# Mutational analysis of a nanobody against a winged helix-turn-helix regulator

One lysine on a strand of the target met two loops of the starting nanobody at once, pairing with an aspartate in CDR1 and lying against a phenylalanine in CDR3. The target was a winged helix-turn-helix transcriptional regulator from Campylobacterales, possibly one domain of it, and the binder was a 115-residue VHH.

Target sequence: MEKLVQTAKILSDINRVKILGLMQREKELCVCEICDTLKLSQPLVSRHLKQMREADLVETSQSGKWVIYKLKPNNTIDCFLKELQKSIQELPQIISCQKI

Starting binder sequence: EVQLVESGGGLVQAGESLRLSCAASGSDLDISRWGWYRQPPGKQREGVAAIRYSGRTEYAESVKGRFAISKANAKNTVYLQMNSLRPEDTAVYYCKVWRFGSEYWGQGTQVTVSS

Computed backbone of the complex, before any changes:
């Protein structure tokens, strides 16, 4: 029950929900892409990502010089993500940091 | 692990078209982005086109309007349609995939455009 409350608290912030939606749409993102796309500061985005990682909703890795994030499989939020899927195209178009 | 096999290269005359294919196989094909790169004779490898999981595309300026990248998710395959080919498009073309934390390259396929 306590993990469910922690997850609900993560989902109660509009910026964290936008980050989830971008990850669902793009599959993976680096921190700078999240910052540039949502027009949020890096310290704020980093704090959101830390909270989401501690709640077991995202995972991180290194791709060259880039720190990247993706959604972690999580049955607890499946219904929420299905509902979020209906509106992910309303989210801003990605401003990419990783050019070819 | 992901293995990539390019195909569709060959010798063509300027103005003609070719379609390259890159089939991905292996375990955990959780691919987030596909790319095509090329290495012209005696030059460094350069980016040509990329497509994200979302379907968003990106092109090198030198190929915009002539080349089109697409993917067939059911086949784990990416394509590069190359139209209005020019001699300067002559290169070994490489498929690249991005998988969370990893990058994989194909073996390359030769494209030669004669005048």
């Amino acid at each position: 029950m306590e993990k469910l409350v922690q997850t609900a608290k993560i989902l109660s912030d509009i910026n964290r929900v936008k980050i989830l939606g971008l990850m669902q749409r793009e599959k993976e993102l680096c921190v700078c892409e999240i910052c540039d796309t949502l027009k949020l500061s890096q310290p704020l985005v980093s704090r959101h990502l830390k909270q989401m990682r501690e709640a077991d909703l995202v995972e991180t890795s290194q791709s060259g010089k880039w720190v990247i994030y993706k959604l972690k499989p999580n049955n607890t939020i499946d219904c929420f993500l299905k509902e979020l899927q209906k509106s992910i195209q309303e989210l801003p178009q990605i401003i990419s940091c990783q050019k070819i | 692990e992901v293995q990539l096999v390019e195909s569709g290269g060959g010798l063509v005359q300027a103005g003609e078209s070719l379609r390259l294919s890159c089939a991905a196989s292996g375990s955990d094909l959780d691919i987030s982005r596909w790319g095509w790169y090329r290495q012209p004779p005696g030059k460094q490898r350069e980016g040509v086109a990329a497509i994200r999981y979302s379907g968003r595309t990106e092109y090198a300026e030198s190929v915009k309007g002539r080349f089109a990248i697409s993917k067939a998710n059911a086949k784990n395959t990416v394509y590069l349609q190359m139209n209005s080919l020019r001699p300067e498009d002559t290169a070994v073309y490489y498929c690249k995939v991005w998988r969370f934390g990893s990058e994989y390259w194909g073996q390359g396929t030769q494209v030669t455009v004669s005048s």

Effects on binding were read from predicted complexes, so structures and outcomes alike were computed, not measured. Numbering ran sequentially along each chain, without an antibody scheme. Each step mutated the best binder so far, called the reference.

At the start, CDR1 contacted target K27, E28, Q98 and the shared lysine, K70. CDR2 met target R25 to K27, E33 and the C-terminal tail, while CDR3 lay against target E28 and the strands.

## Step 1: R52T

The modeled complex suggested that R52T greatly loosened binding versus the reference. Binder R52 had formed salt bridges with target E26 and E33 and a hydrogen bond to target S96. With threonine, the binder could not be placed reliably. A short, neutral side chain probably could not replace a long cation between acidic residues, and R52 was retained.

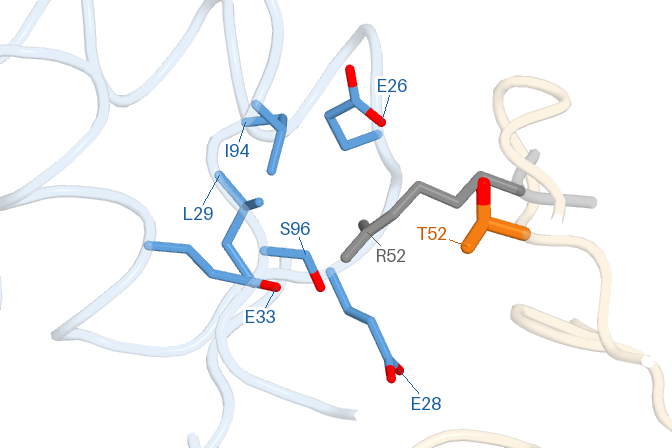
R52T near target E26, E33 and S96, with the old side chain in gray, the new one in orange and target residues in blue. Throughout, dashed lines are the polar contacts of just the one model drawn; a bond that most other predictions lack is treated as absent in the text.

## Step 2: G101A

Predicted binding deteriorated with G101A. Binder G101 had grazed target S61, Q62 and I68, and alanine made similarly light contact with S61, Q62 and S63. Neighboring binder F100 exchanged packing on target E28 for a backbone hydrogen bond to it. Glycine, which was kept, may have allowed a loop shape that alanine disfavored.

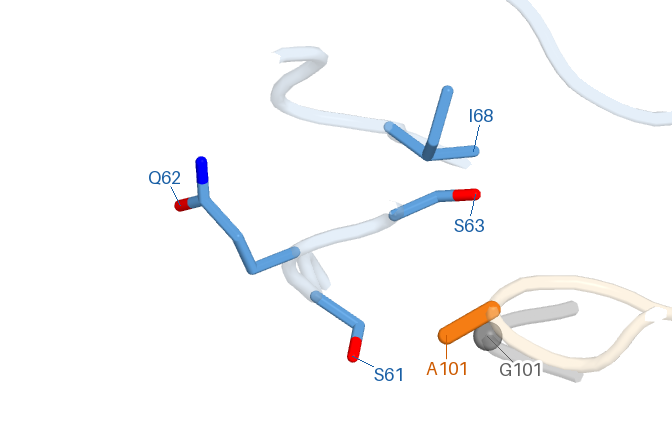
G101A beside target S61, Q62, S63 and I68.

## Step 3: S32A

Relative to the reference, S32A seemed to leave predicted complex formation unaffected. Alanine lost the serine's hydrogen bond to target E28 but still rested against target K27 and E28. Binder F100 again traded its packing on E28 for a backbone hydrogen bond. The hydroxyl appeared dispensable, but removing it brought no gain, so S32 stayed.

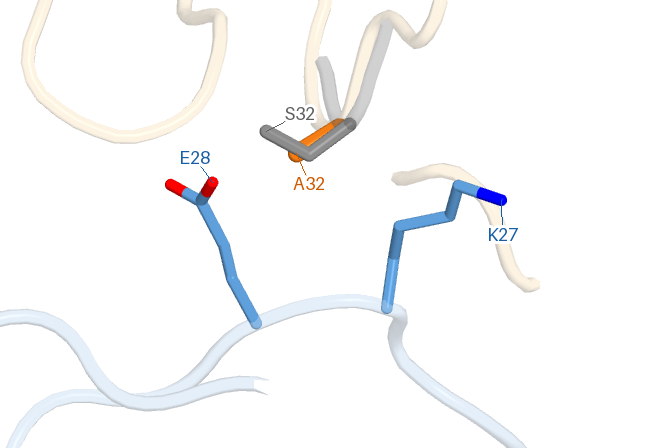
S32A beside target K27 and E28.

## Step 4: R56A

With R56A in place, the target was predicted to be engaged better than by the reference. The arginine had lain against target Q93 and hydrogen-bonded to the backbone of target I94, whereas alanine only brushed I94. Binder R52, however, gained packing on I94 and a hydrogen bond to the target E28 backbone. Removing a nearby arginine may have let R52 settle more favorably. This variant became the reference.

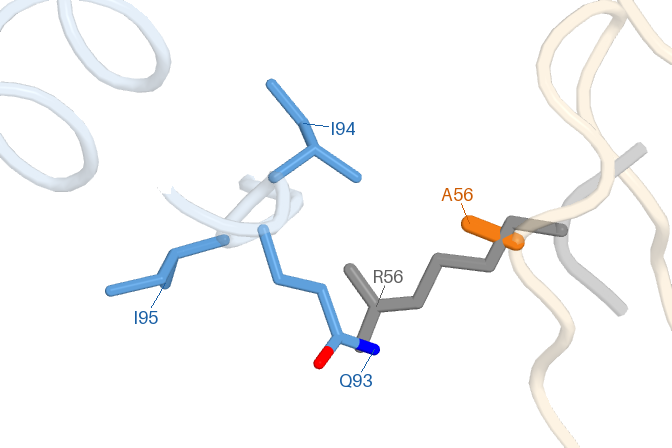
R56A near target Q93, I94 and I95.

## Step 5: G101N

The computed verdict on G101N was that it destabilized binding. Asparagine skimmed target S61 and Q62, lost glycine's faint contact with target I68 and gained no hydrogen bond to the target. As with alanine, reduced backbone freedom was a plausible cause, and the mutation was dropped.

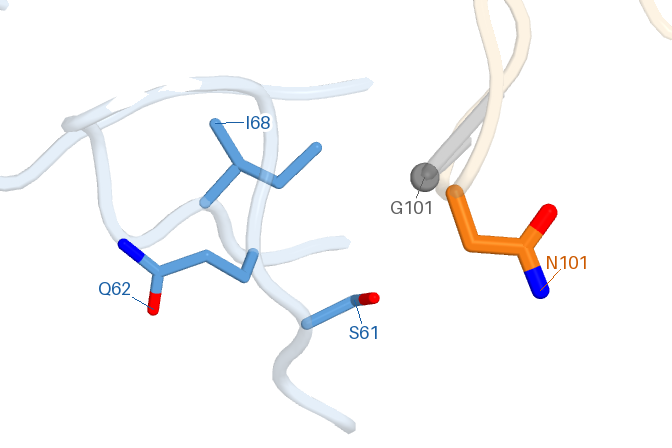
G101N beside target S61, Q62 and I68.

## Step 6: A56I, F100R and S102R

The predicted outcome of A56I, F100R and S102R together was a large loss of engagement. In the reference, binder F100 had nestled against target E59, T60, S61, I68, Y69 and K70, while binder A56 grazed target I94 and binder S102 had no lasting contact. The variant had no dependable placement and was discarded. Losing the phenyl ring was a likely contributor, but this step could not separate the mutations.

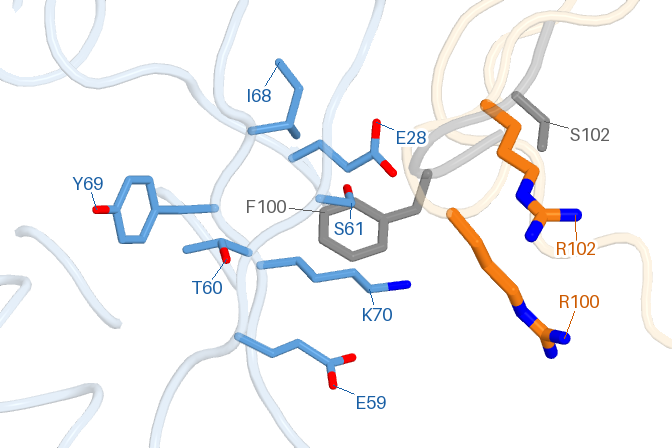
F100R and S102R with target E28, E59 to S61 and I68 to K70.

## Step 7: F100D

Modeling suggested that F100D bound far more loosely than the reference. Aspartate formed a salt bridge with target K70, and the backbones of binder D100 and G101 hydrogen-bonded to target E28, but the ring's packing across the strands disappeared. The new polar contacts apparently could not repay the loss of that broad nonpolar contact, so F100 was kept.

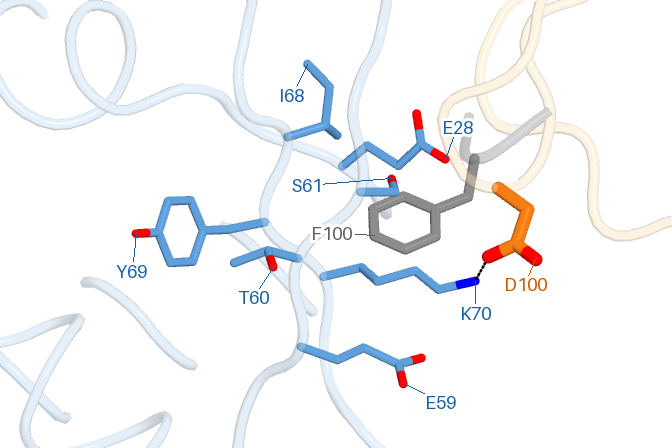
F100D with target E28, E59 to S61 and I68 to K70.

## Step 8: F100R

Predicted binding deteriorated sharply with F100R alone. Arginine gave up the strand packing and brought a positive charge close to target K70. This mutation could therefore have sufficed for the loss in step 6. Because both charges fared badly here, lost packing was a likelier common cause than repulsion. The reference was unchanged.

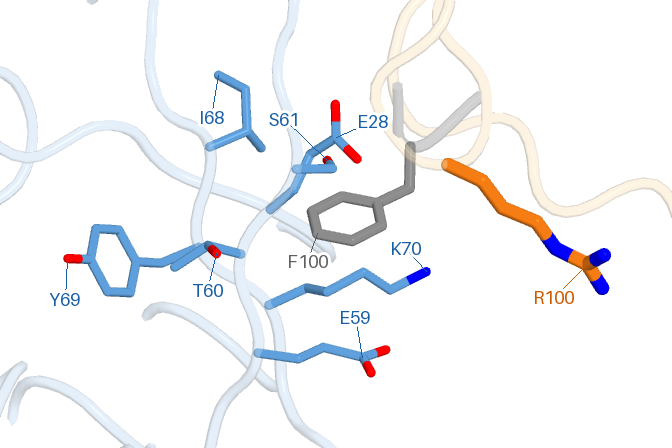
F100R near target E59, S61, I68 and K70.

## Step 9: W98P, R99Y and F100Y

Relative to the reference, W98P, R99Y and F100Y together seemed to strongly disfavor the predicted complex. Binder W98 and R99 had only brushed target S63 and E28, respectively, while binder F100 covered the strands. No reliable binding geometry emerged, and the set was dropped. Proline may have distorted CDR3, or either tyrosine may have fitted poorly, but no mutation was isolated.

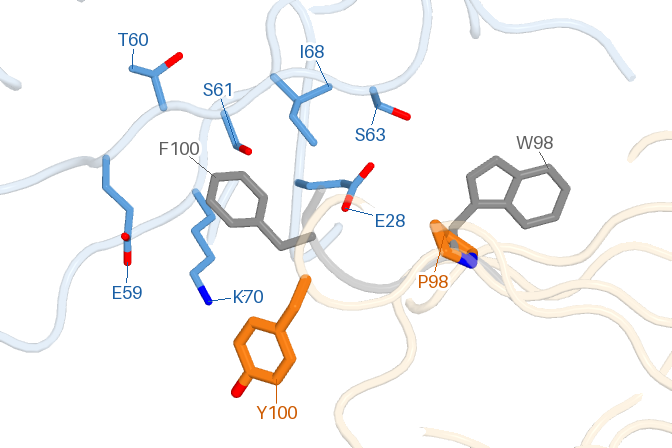
F100Y and W98P, with the variant laid onto the earlier design's pose, near target E28, S61, S63, I68 and K70.

## Step 10: A56M

With A56M in place, modeled engagement was about as good as with the reference. Methionine packed against target I94, which alanine had hardly reached. Meanwhile, binder R52 lost its own packing on I94, its salt bridge with target E26 and its hydrogen bond to the target E28 backbone. Gain and losses may have canceled, and A56 remained.

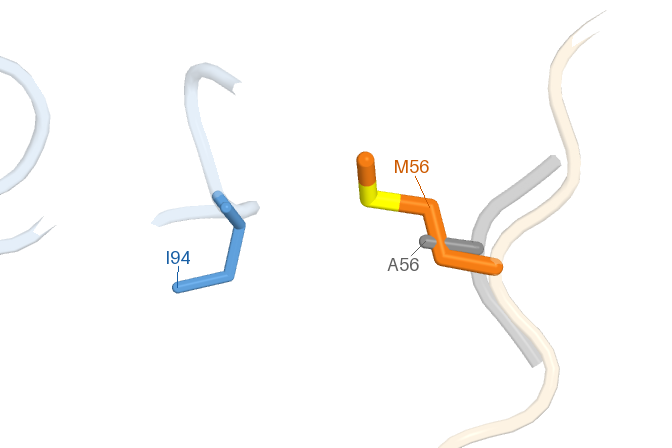
A56M beside target I94.

## Step 11: S32L

S32L was computed to be destabilizing for binding. Leucine still lay against target E28 but could not hydrogen-bond to it. Binder D30 lost its salt bridges with target K27 and K70, and binder F100 lost its packing on target Y69. A new salt bridge from binder R33 to target E28 and a hydrogen bond from binder E103 to target S63 did not appear to compensate. Since alanine had been tolerated, bulk was a likelier cause than the missing hydroxyl. S32 was retained.

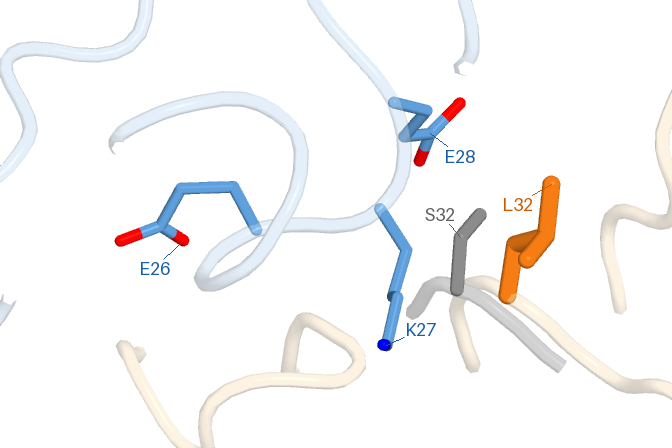
S32L beside target E26, K27 and E28.

## Step 12: F100H

The outcome of F100H for predicted engagement was a large loss. Histidine hydrogen-bonded to target K70 and, through its backbone, to target S61, but did not reproduce the phenylalanine's packing. Binder G101 gained a backbone hydrogen bond to target S63, while binder R52 lost its bond to the target E28 backbone. A smaller, more polar ring seemed a poor match for this surface, and F100 stayed.

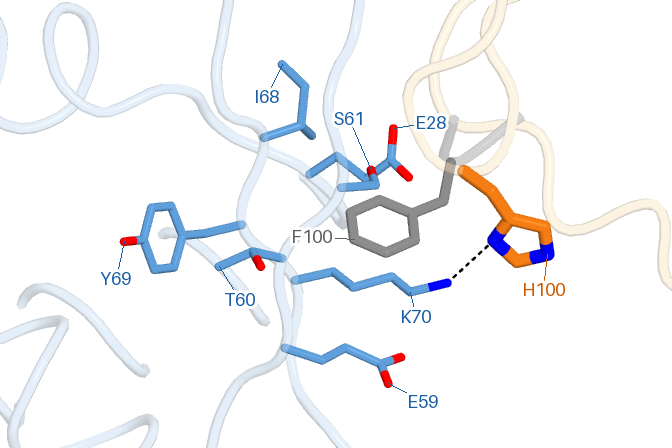
F100H with target E28, E59 to S61 and I68 to K70.

## Step 13: G101T

The modeled complex suggested that G101T loosened binding versus the reference. Of glycine's light contacts with target S61, Q62 and I68, threonine kept only S61, and binder R52 lost its hydrogen bond to the target E28 backbone. Alanine, asparagine and threonine had all fared worse despite differing chemistry, pointing to a need for glycine's flexibility or small size. G101 was kept.

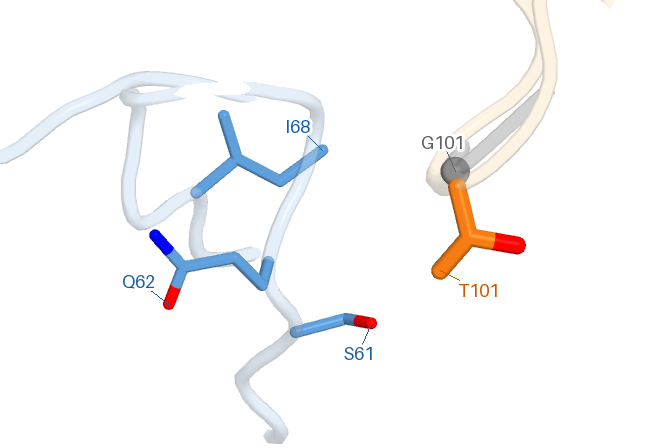
G101T beside target S61, Q62 and I68.

## Step 14: Y53N, T57A and E58Q

With Y53N, T57A and E58Q combined, predicted binding improved over the reference. Binder Y53 had rested on target K27, whereas N53 packed against both E26 and K27 and hydrogen-bonded to the target R25 backbone. Binder position 57 had no stable contact before or after.

Binder E58 had lain against target K99 and I100 and hydrogen-bonded to the I100 backbone. Q58 kept the I100 packing and bonded to the backbone of target Q98 instead. Neutral amides can both donate and accept hydrogen bonds, which may have suited these stretches of backbone, although no single mutation could be credited. All three entered the reference.

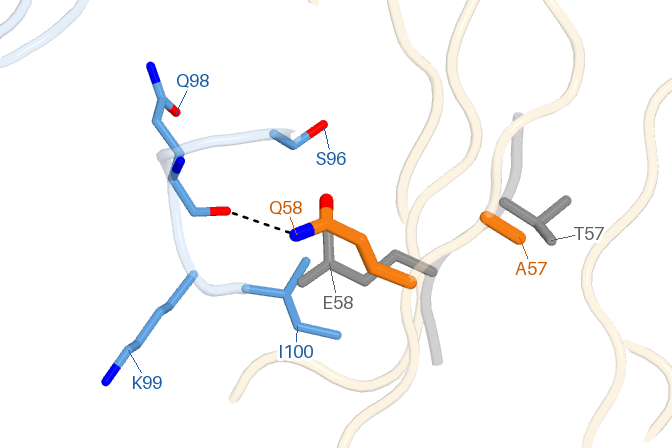
E58Q and T57A with target S96, Q98, K99 and I100.

## Step 15: R99S

Relative to the reference, R99S seemed to make no difference to modeled complex formation. Neither side chain held a persistent target contact, although binder F100 gained a backbone hydrogen bond to target E28. The arginine appeared to contribute little, and the mutation was not carried forward.

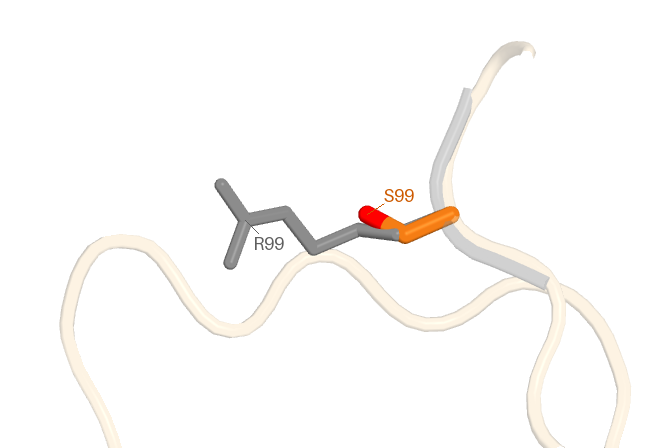
R99S, with no target residue close enough to be drawn.

## Step 16: W98Q

With W98Q in place, predicted engagement was better than with the reference. Tryptophan had only grazed target S63 and Q98, whereas the new binder glutamine hydrogen-bonded to target Q98. Binder S54 and F100 gained backbone hydrogen bonds to target E26 and E28, respectively, and binder A56 gained packing on target Q93. Binder R52 lost its salt bridge with target E26, and binder Q58 its packing on target I100. A smaller polar side chain probably suited these polar neighbors better than a bulky ring, and the mutation was adopted.

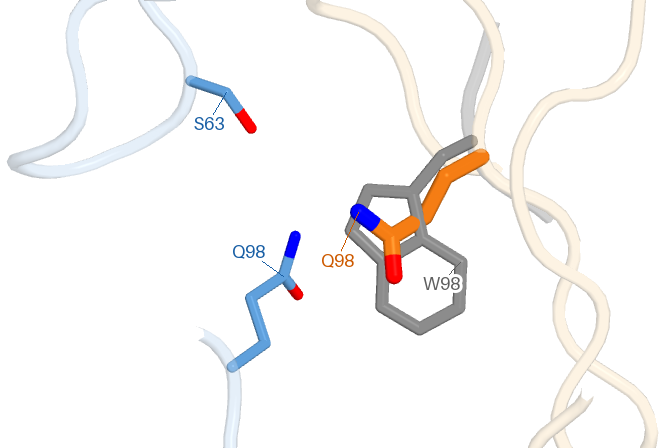
Binder W98Q beside target S63 and Q98.

## Final design and target preferences

The best design carried Y53N, R56A, T57A, E58Q and W98Q. It was predicted to bind far better than the starting nanobody, with a confidently modeled interface.

Final binder sequence: EVQLVESGGGLVQAGESLRLSCAASGSDLDISRWGWYRQPPGKQREGVAAIRNSGAAQYAESVKGRFAISKANAKNTVYLQMNSLRPEDTAVYYCKVQRFGSEYWGQGTQVTVSS

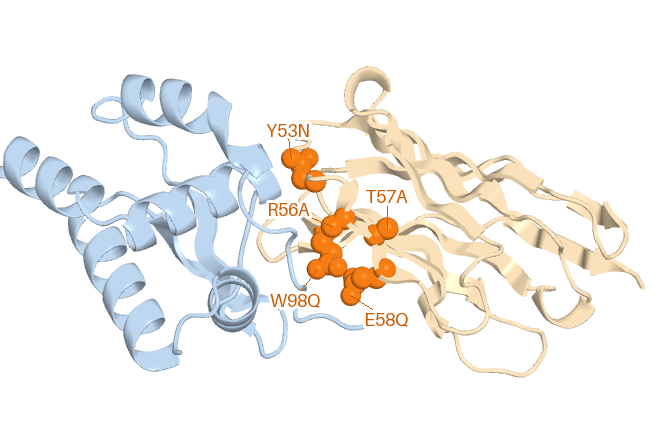
The whole final complex, with the target in pale blue, the binder in pale orange and side chains that differ from the start as orange spheres.

The predictions favored two binder anchors: a phenylalanine at 100, spread across the target strands beside K70, and an arginine at 52, reaching target E26, E33 and S96. Around them, they favored glycine at binder position 101, serine or alanine at 32, and alanine or methionine over arginine at 56. Neutral amides suited the polar edges, with glutamine at binder position 98 supported on its own, and N53 and Q58 only as a set with A57.

They disfavored charged residues or histidine at binder position 100, threonine at 52, leucine at 32 and every side chain tried at 101. Added hydrogen bonds or salt bridges did not rescue predicted binding once the phenylalanine's packing was gone.